Mutating a minibinder against a SET domain protein

The target was a SET domain protein from Planctomycetia, and the sequence shown may be one domain of it.

Target: MHFDEGKPSRSHGERPPLSPHQAQRKHRQAKVERLEKRGLRVGRTSVGKGVFATKRIVDGTCIGQIEGRVISEQDYVSRYAFDLGDGTQLEPTAPFRFVNHSCSPNCAFEAFSFPGPTSPTIAEDATLPSPAVELSTHPAAAAPKILLYSICDIRLGEELTIDYSWPARFAIPCNCHSAHCRGWIVDSKHLAELQQLLQVRAIPDLGII

Starting minibinder: GMSPRLVDLSEPKNQGIAAEFLVKLEEMEPLGLDEWKAELNKAVRRLAKKYGVSEERARDVSYYVQSL

A model of the two together, with the target as the first chain:
Amino acid sequence: MHFDEGKPSRSHGERPPLSPHQAQRKHRQAKVERLEKRGLRVGRTSVGKGVFATKRIVDGTCIGQIEGRVISEQDYVSRYAFDLGDGTQLEPTAPFRFVNHSCSPNCAFEAFSFPGPTSPTIAEDATLPSPAVELSTHPAAAAPKILLYSICDIRLGEELTIDYSWPARFAIPCNCHSAHCRGWIVDSKHLAELQQLLQVRAIPDLGII
Amino acid sequence: GMSPRLVDLSEPKNQGIAAEFLVKLEEMEPLGLDEWKAELNKAVRRLAKKYGVSEERARDVSYYVQSL
Repeated sequence: MHFDEGKPSRSHGERPPLSPHQAQRKHRQAKVERLEKRGLRVGRTSVGKGVFATKRIVDGTCIGQIEGRVISEQDYVSRYAFDLGDGTQLEPTAPFRFVNHSCSPNCAFEAFSFPGPTSPTIAEDATLPSPAVELSTHPAAAAPKILLYSICDIRLGEELTIDYSWPARFAIPCNCHSAHCRGWIVDSKHLAELQQLLQVRAIPDLGII
Repeated sequence: GMSPRLVDLSEPKNQGIAAEFLVKLEEMEPLGLDEWKAELNKAVRRLAKKYGVSEERARDVSYYVQSL
């Protein structure tokens, strides 16, 4: 039996600690690598940032959970917040905060509630060190989650989009360039009401919309 | 507005569907994307029939499992 019991002497070159700029660059690079592993990147569009596929995504794929801060205030106003369906809202973080509108989207989102006794992280984490045990009763696990999923095939390089489905009072002009663009970022069920209102407001003696 | 879409994981039907998707999606991992899409759709139809639920519910359970 050939055991060499000399522990190798380590090392040797002491690496200096990262400067603040080096640490920030390493952190940003890790974020980009995690997004690319998921087949996504954040990029520029004519309307700001957008989320793009870096590999093909087929119809029926769950892209991920839209994460963010749960907002309970009744008077909270945000252009980005999602209705969770239980009287609260979700103020999203990157990357899905940057998902843009299309009237012919390739993705959908939905708020889901997953109640039940299961705590899958407990069963899957049985081999982990003890800190993982404290997560079994986390209150956020009972809150609704918003899942983003594909509703058609998405090509490499294509922008991920959803229908924002805004109420008519928040409608703004839409420039998504889809063949079936409604002209407005607005829920399709409100489009007839909006178009009728716009025709009335175009009469000169009624003023401006 | 709208209430969140419910997938009650205390229901045995949803647990059974989720357990089958855990295995099926792992088996599907080496497939090319067109085959993966076809196999997912077949599994959704089969499990909906097997457990007596709508295809919409079975697909919602698939989104849950994919999100884990």

All structures and binding changes here were computed, not measured, and each outcome reflects how a structure prediction model rated that variant's interface.

The first trial, S3R, gave a predicted gain. In the binder's N-terminal loop, Ser3 had only grazed the target's Gly85, whereas the longer, positively charged arginine formed a salt bridge with the target's Asp83. The pose shifted too. Binder Pro4 left the target's Gly85, Phe112 and Pro144, while binder Met2 settled against Phe82 and made backbone hydrogen bonds with Ala81 and Asp83. The gain probably came from this reseating of the loop as well as from the charge pair. The variant became the current lead.

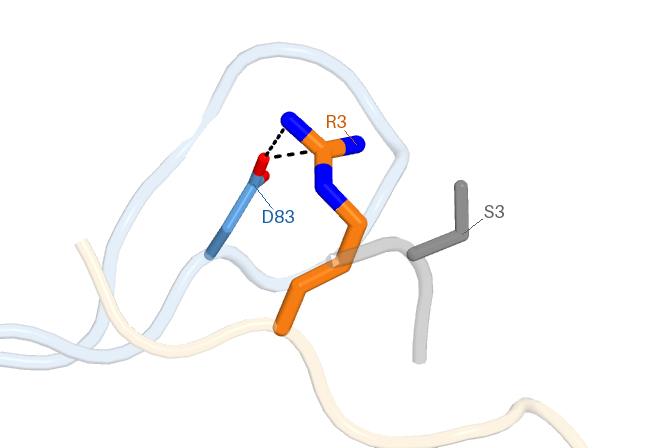
S3R beside the target's Asp83, with the old binder laid onto the new pose; in the close-ups, old side chains are gray, new ones orange and target residues blue. Only one of the repeated predictions is pictured each time, with dashes for its possible hydrogen bonds; a bond that most other predictions lack is treated as absent in the text.

Trial 2 combined M2T and Q66Y, and the calculation strongly disfavored it. Binder Met2 had rested against the target's Phe82, Phe109 and Tyr164, an aromatic patch well suited to a flexible, nonpolar side chain. Binder Gln66, in helix 3, had hydrogen-bonded to the backbone of the target's Gly60 and Cys62. The variant could not be placed reliably, so its contacts were unknown. Threonine may have been too short or tyrosine too bulky, but the pair could not be separated.

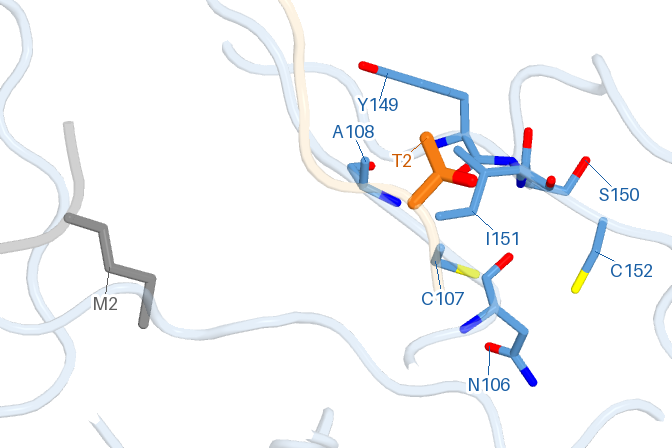
M2T, with the variant laid onto the earlier pose and target residues including Asn106, Cys107 and Tyr149 drawn.

R5K with L9F, the third trial, brought a large predicted loss. In the current lead, binder Arg5 formed a salt bridge with the target's Glu110, and binder Leu9 lay against Phe112, Ser113 and Pro115. Although lysine kept the charge and phenylalanine stayed hydrophobic, no trustworthy pose emerged. One or both sites may have depended on shape as well as chemical class.

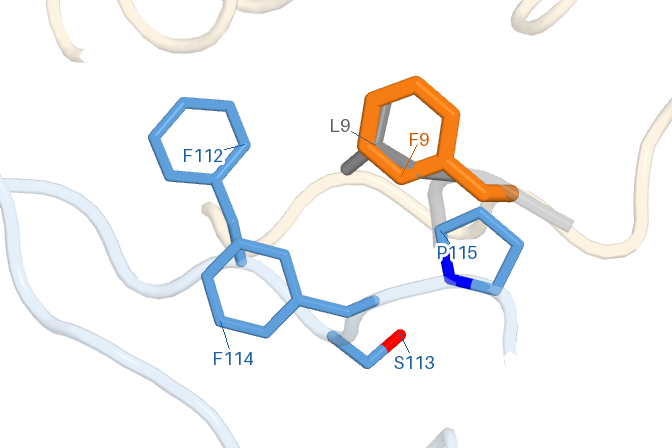
L9F near the target's Phe112, Ser113, Phe114 and Pro115, with the variant laid onto the earlier pose.

Trial 4 made R5I alone and was heavily disfavored. Again the binder's placement was uncertain, but this time a single mutation was responsible. Binder Arg5 had paired its side chain with the target's Glu110 and its backbone with Ala111. Isoleucine is short, branched and uncharged, so losing the salt bridge was a plausible cause.

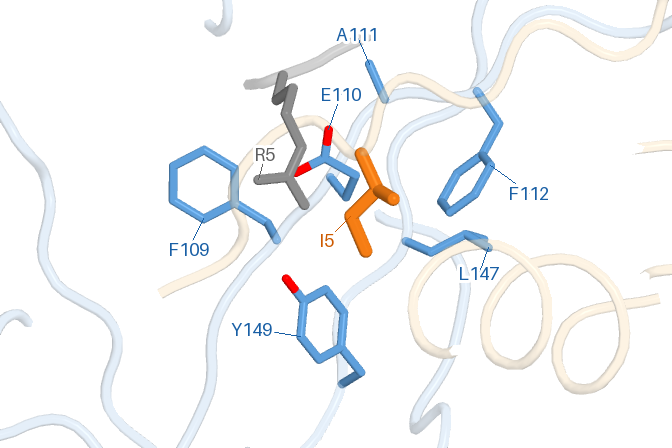
R5I near the target's Phe109, Glu110, Ala111 and Phe112, with the variant laid onto the earlier pose.

A large predicted loss followed M2N and L33S in trial 5. Binder Asn2 made a hydrogen bond to the target's Asp83 but gave up methionine's aromatic contacts. In helix 2, binder Leu33 had touched the target's Arg56 and Val58, and the smaller serine reached only Arg56. The pose moved, and binder Arg5 lost its salt bridge to Glu110. One new polar contact apparently could not offset all this.

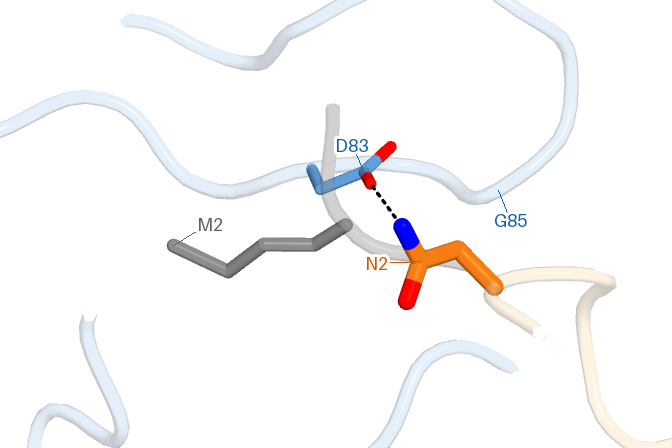
M2N with the target's Asp83 and Gly85, the old binder laid onto the new pose.

In trial 6, L9M and K37Q were strongly disfavored. Binder Met9 lost leucine's contacts, and its backbone bonded to the target's Pro115 instead of Ser113. In helix 2, neutral Gln37 touched the target's Val58 and Thr61 but lacked the salt bridge that binder Lys37 had made with Asp153. As the pose shifted, binder Met2 came away from Ala81, Phe82 and Asp83. Either mutation could have started that rearrangement.

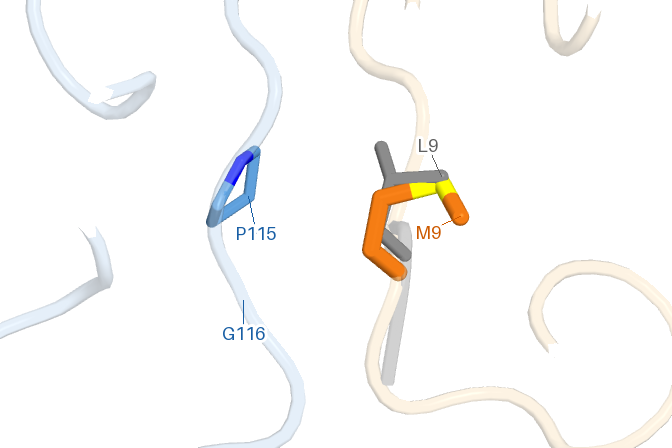
L9M with the target's Pro115 and Gly116, the old binder laid onto the new pose.

Trial 7, R3A with S67A, produced a predicted loss. In helix 3, binder Ala67 touched the target's Leu147 just as serine had. Binder Ala3, however, could not bridge to Asp83 and merely brushed Gly85. Binder Met2 lost its hold, and Pro4 returned to the target's Gly85 and Phe112. This resembled the first trial in reverse, which pointed to position 3 without proving it.

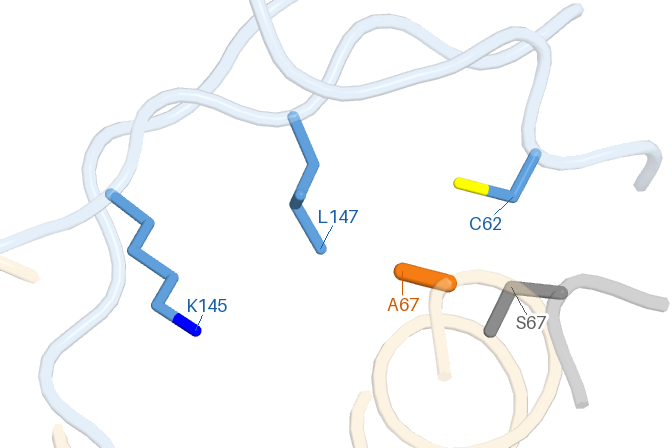
S67A with the target's Cys62, Lys145 and Leu147.

The calculation strongly disfavored L33F in trial 8. Binder Phe33 met the same target residues as leucine, Arg56 and Val58, so the local contacts did not explain the result. The visible change lay elsewhere: the pose shifted and binder Met2 lost Ala81, Phe82 and Asp83. A mutation in helix 2 could thus disturb the modelled binding of the N-terminal loop.

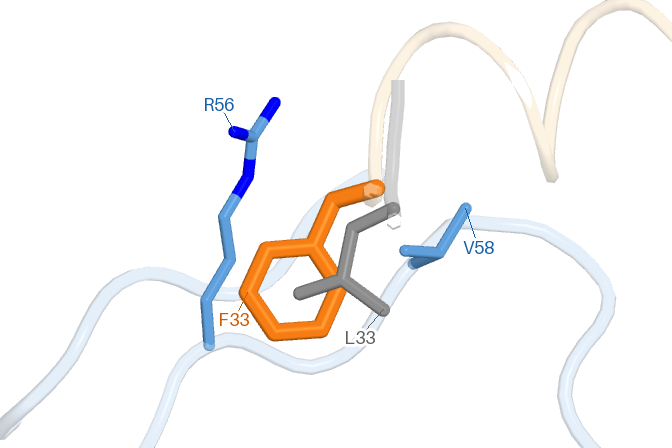
L33F beside the target's Arg56 and Val58.

L33D, in trial 9, also led to a large predicted loss. An aspartate might have paired with the target's Arg56, but binder Asp33 touched only Val58. Binder Met2 again lost its backbone hydrogen bonds, along with its contact with the target's Tyr164. Small, bulky and acidic replacements at position 33 had all come with a shifted pose, suggesting that this lead's placement was easily upset.

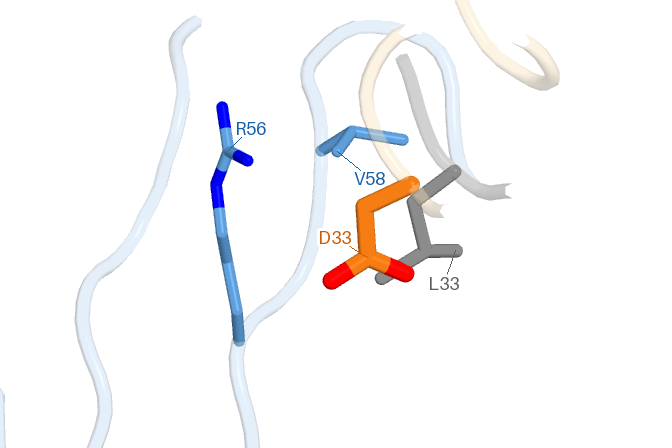
L33D beside the target's Arg56 and Val58.

Trial 10 paired Y63N with Y64I, and the predicted loss was large. In helix 3, binder Tyr63 had covered the target's Gly60 and Tyr149, while binder Tyr64 lay against Phe112 and Phe114. The variant had no dependable pose. Removing both rings probably took away too much broad packing surface, though neither mutation was tested alone.

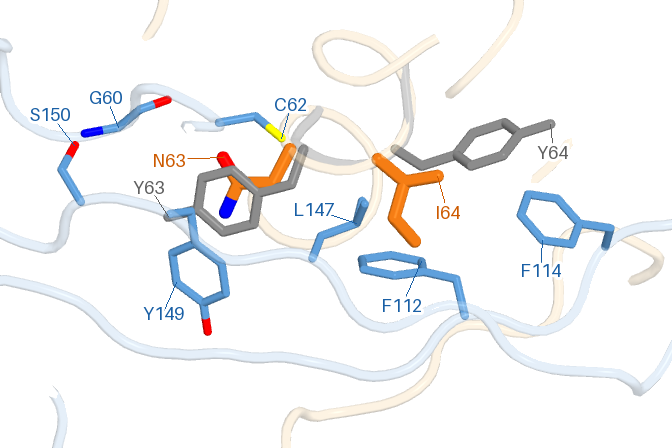
Y63N and Y64I near the target's Gly60, Phe112, Phe114 and Tyr149, with the variant laid onto the earlier pose.

A18H and D60Q together were favored in trial 11. Binder Ala18, in helix 1, had made no lasting contact, whereas histidine reached the target's Phe114. Binder Asp60, in helix 3, had sat near the like-charged Glu110 of the target. Neutral glutamine hydrogen-bonded to that glutamate and kept the contact with Phe112. Binder Tyr63 also gained Phe112, although a few N-terminal contacts lapsed and binder Glu56 came close to Glu110. Added ring packing and relief of repulsion were both plausible contributors. This variant became the current lead, and both mutations were carried forward.

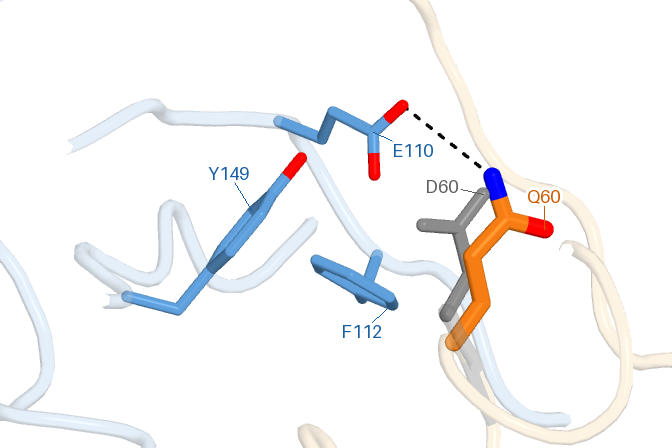
D60Q with the target's Glu110, Phe112 and Tyr149.

Trial 12 introduced P4F and L9H, for a predicted loss. Binder Pro4 had nestled among the target's Phe82, Phe109, Glu110 and Ala111. Phenylalanine kept Phe109 and Ala111 but traded the others for Asp83 and Leu84, and binder Arg3 lost touch with Asp83. Binder His9 preserved leucine's contacts with Ser113 and Phe114. The contacts therefore hinted that a large ring suited this loop less well than compact, rigid proline, although His9 could have contributed.

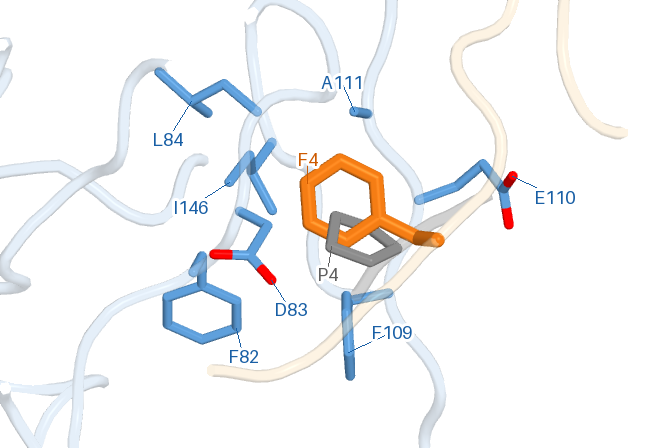
P4F among the target's Phe82, Asp83, Leu84, Phe109 and Ala111.

K37Y and Y63W were disfavored in trial 13. Binder Tyr37 hydrogen-bonded to the backbone of the target's Arg56 and Val58 but gave up the Asp153 salt bridge. Binder Trp63 kept tyrosine's partners, adding Cys62 and a hydrogen bond to the Gly60 backbone. Meanwhile, binder Trp36 lost the target's Val58 and Gly60, and binder Leu40 also lost Gly60. The larger side chains may have gained contacts at their neighbours' expense.

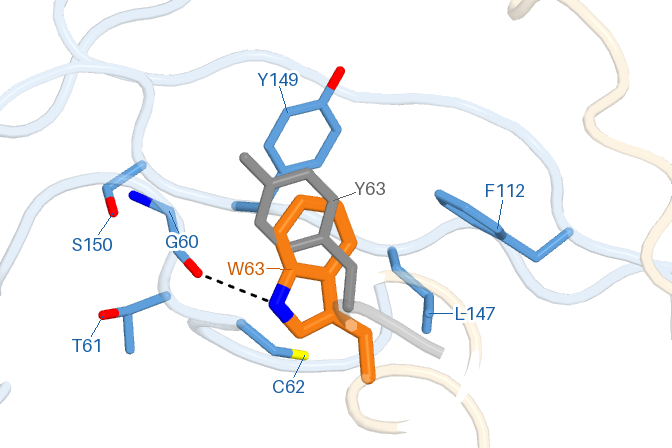
Y63W with target residues including Gly60, Cys62, Phe112 and Tyr149.

Predicted binding was essentially unchanged by R3K and L33N in trial 14, and the current lead stayed. Binder Lys3 lay against the target's Asp83, as arginine did in this lead, so either long, basic side chain seemed acceptable. Binder Asn33 touched Val58 where leucine had touched Arg56. The tolerance at position 33 contrasted with the earlier losses. The newer lead may have been more firmly seated, but the contacts did not settle this.

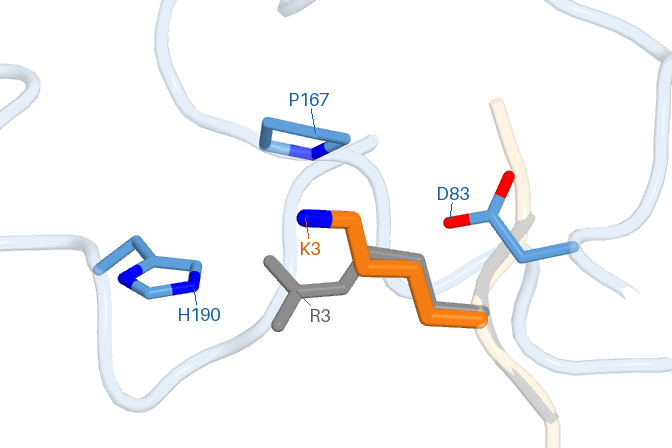
R3K with the target's Asp83, Pro167 and His190.

Trial 15, G1W, made no appreciable difference to the prediction and was not kept. Binder Gly1 had only skimmed the target. Tryptophan lay against the target's Val77, Arg79, Trp166 and Phe170 and made backbone hydrogen bonds with Ser78 and Ala81. The contacts did not explain why this extra packing brought no gain.

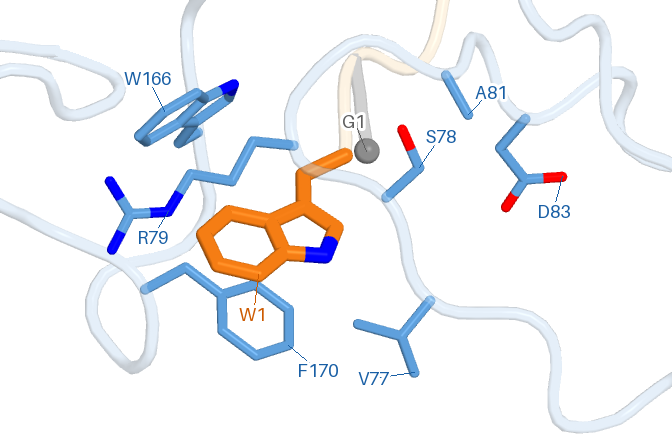
G1W with target residues including Val77, Arg79, Trp166 and Phe170.

The best design was the lead from trial 11, carrying S3R, A18H and D60Q. It showed a large predicted gain over the start, and its interface was modelled with confidence.

Final minibinder: GMRPRLVDLSEPKNQGIHAEFLVKLEEMEPLGLDEWKAELNKAVRRLAKKYGVSEERARQVSYYVQSL

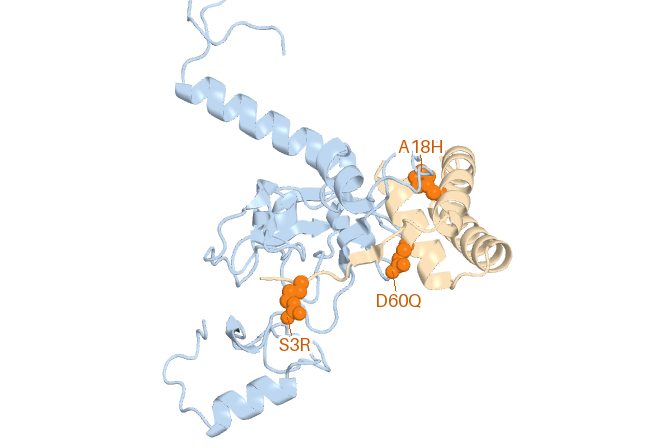
The whole final complex, with the target pale blue, the binder pale orange and side chains that differ from the start as orange spheres.

The predictions favored a binder whose N-terminal segment lay along the target, with backbone hydrogen bonds to Ala81, Asp83, Ala111 and Ser113. That segment did best with nonpolar Met2 against the target's Phe82, Phe109 and Tyr164, a long basic residue at position 3 beside Asp83, compact Pro4, Arg5 paired with Glu110, and Leu9 near Phe114. On the helices, the favored design set His18, Tyr63 and Tyr64 against the target's aromatic Phe112, Phe114 and Tyr149, and neutral Gln60 beside Glu110. Binder Lys37 paired with the target's Asp153, and Gln66 bonded to the backbone around Gly60. Much of this evidence came from paired mutations, so individual roles remained inferences.

The calculation argued against removing the basic residues at binder positions 3, 5 and 37, stripping the rings from 63 and 64, or placing an acid at 60. Leucine was the safest choice at 33, although asparagine was tolerated in the later lead. Extra bulk brought no predicted benefit when it displaced existing contacts, and Met2 losing its seat was a recurring warning sign.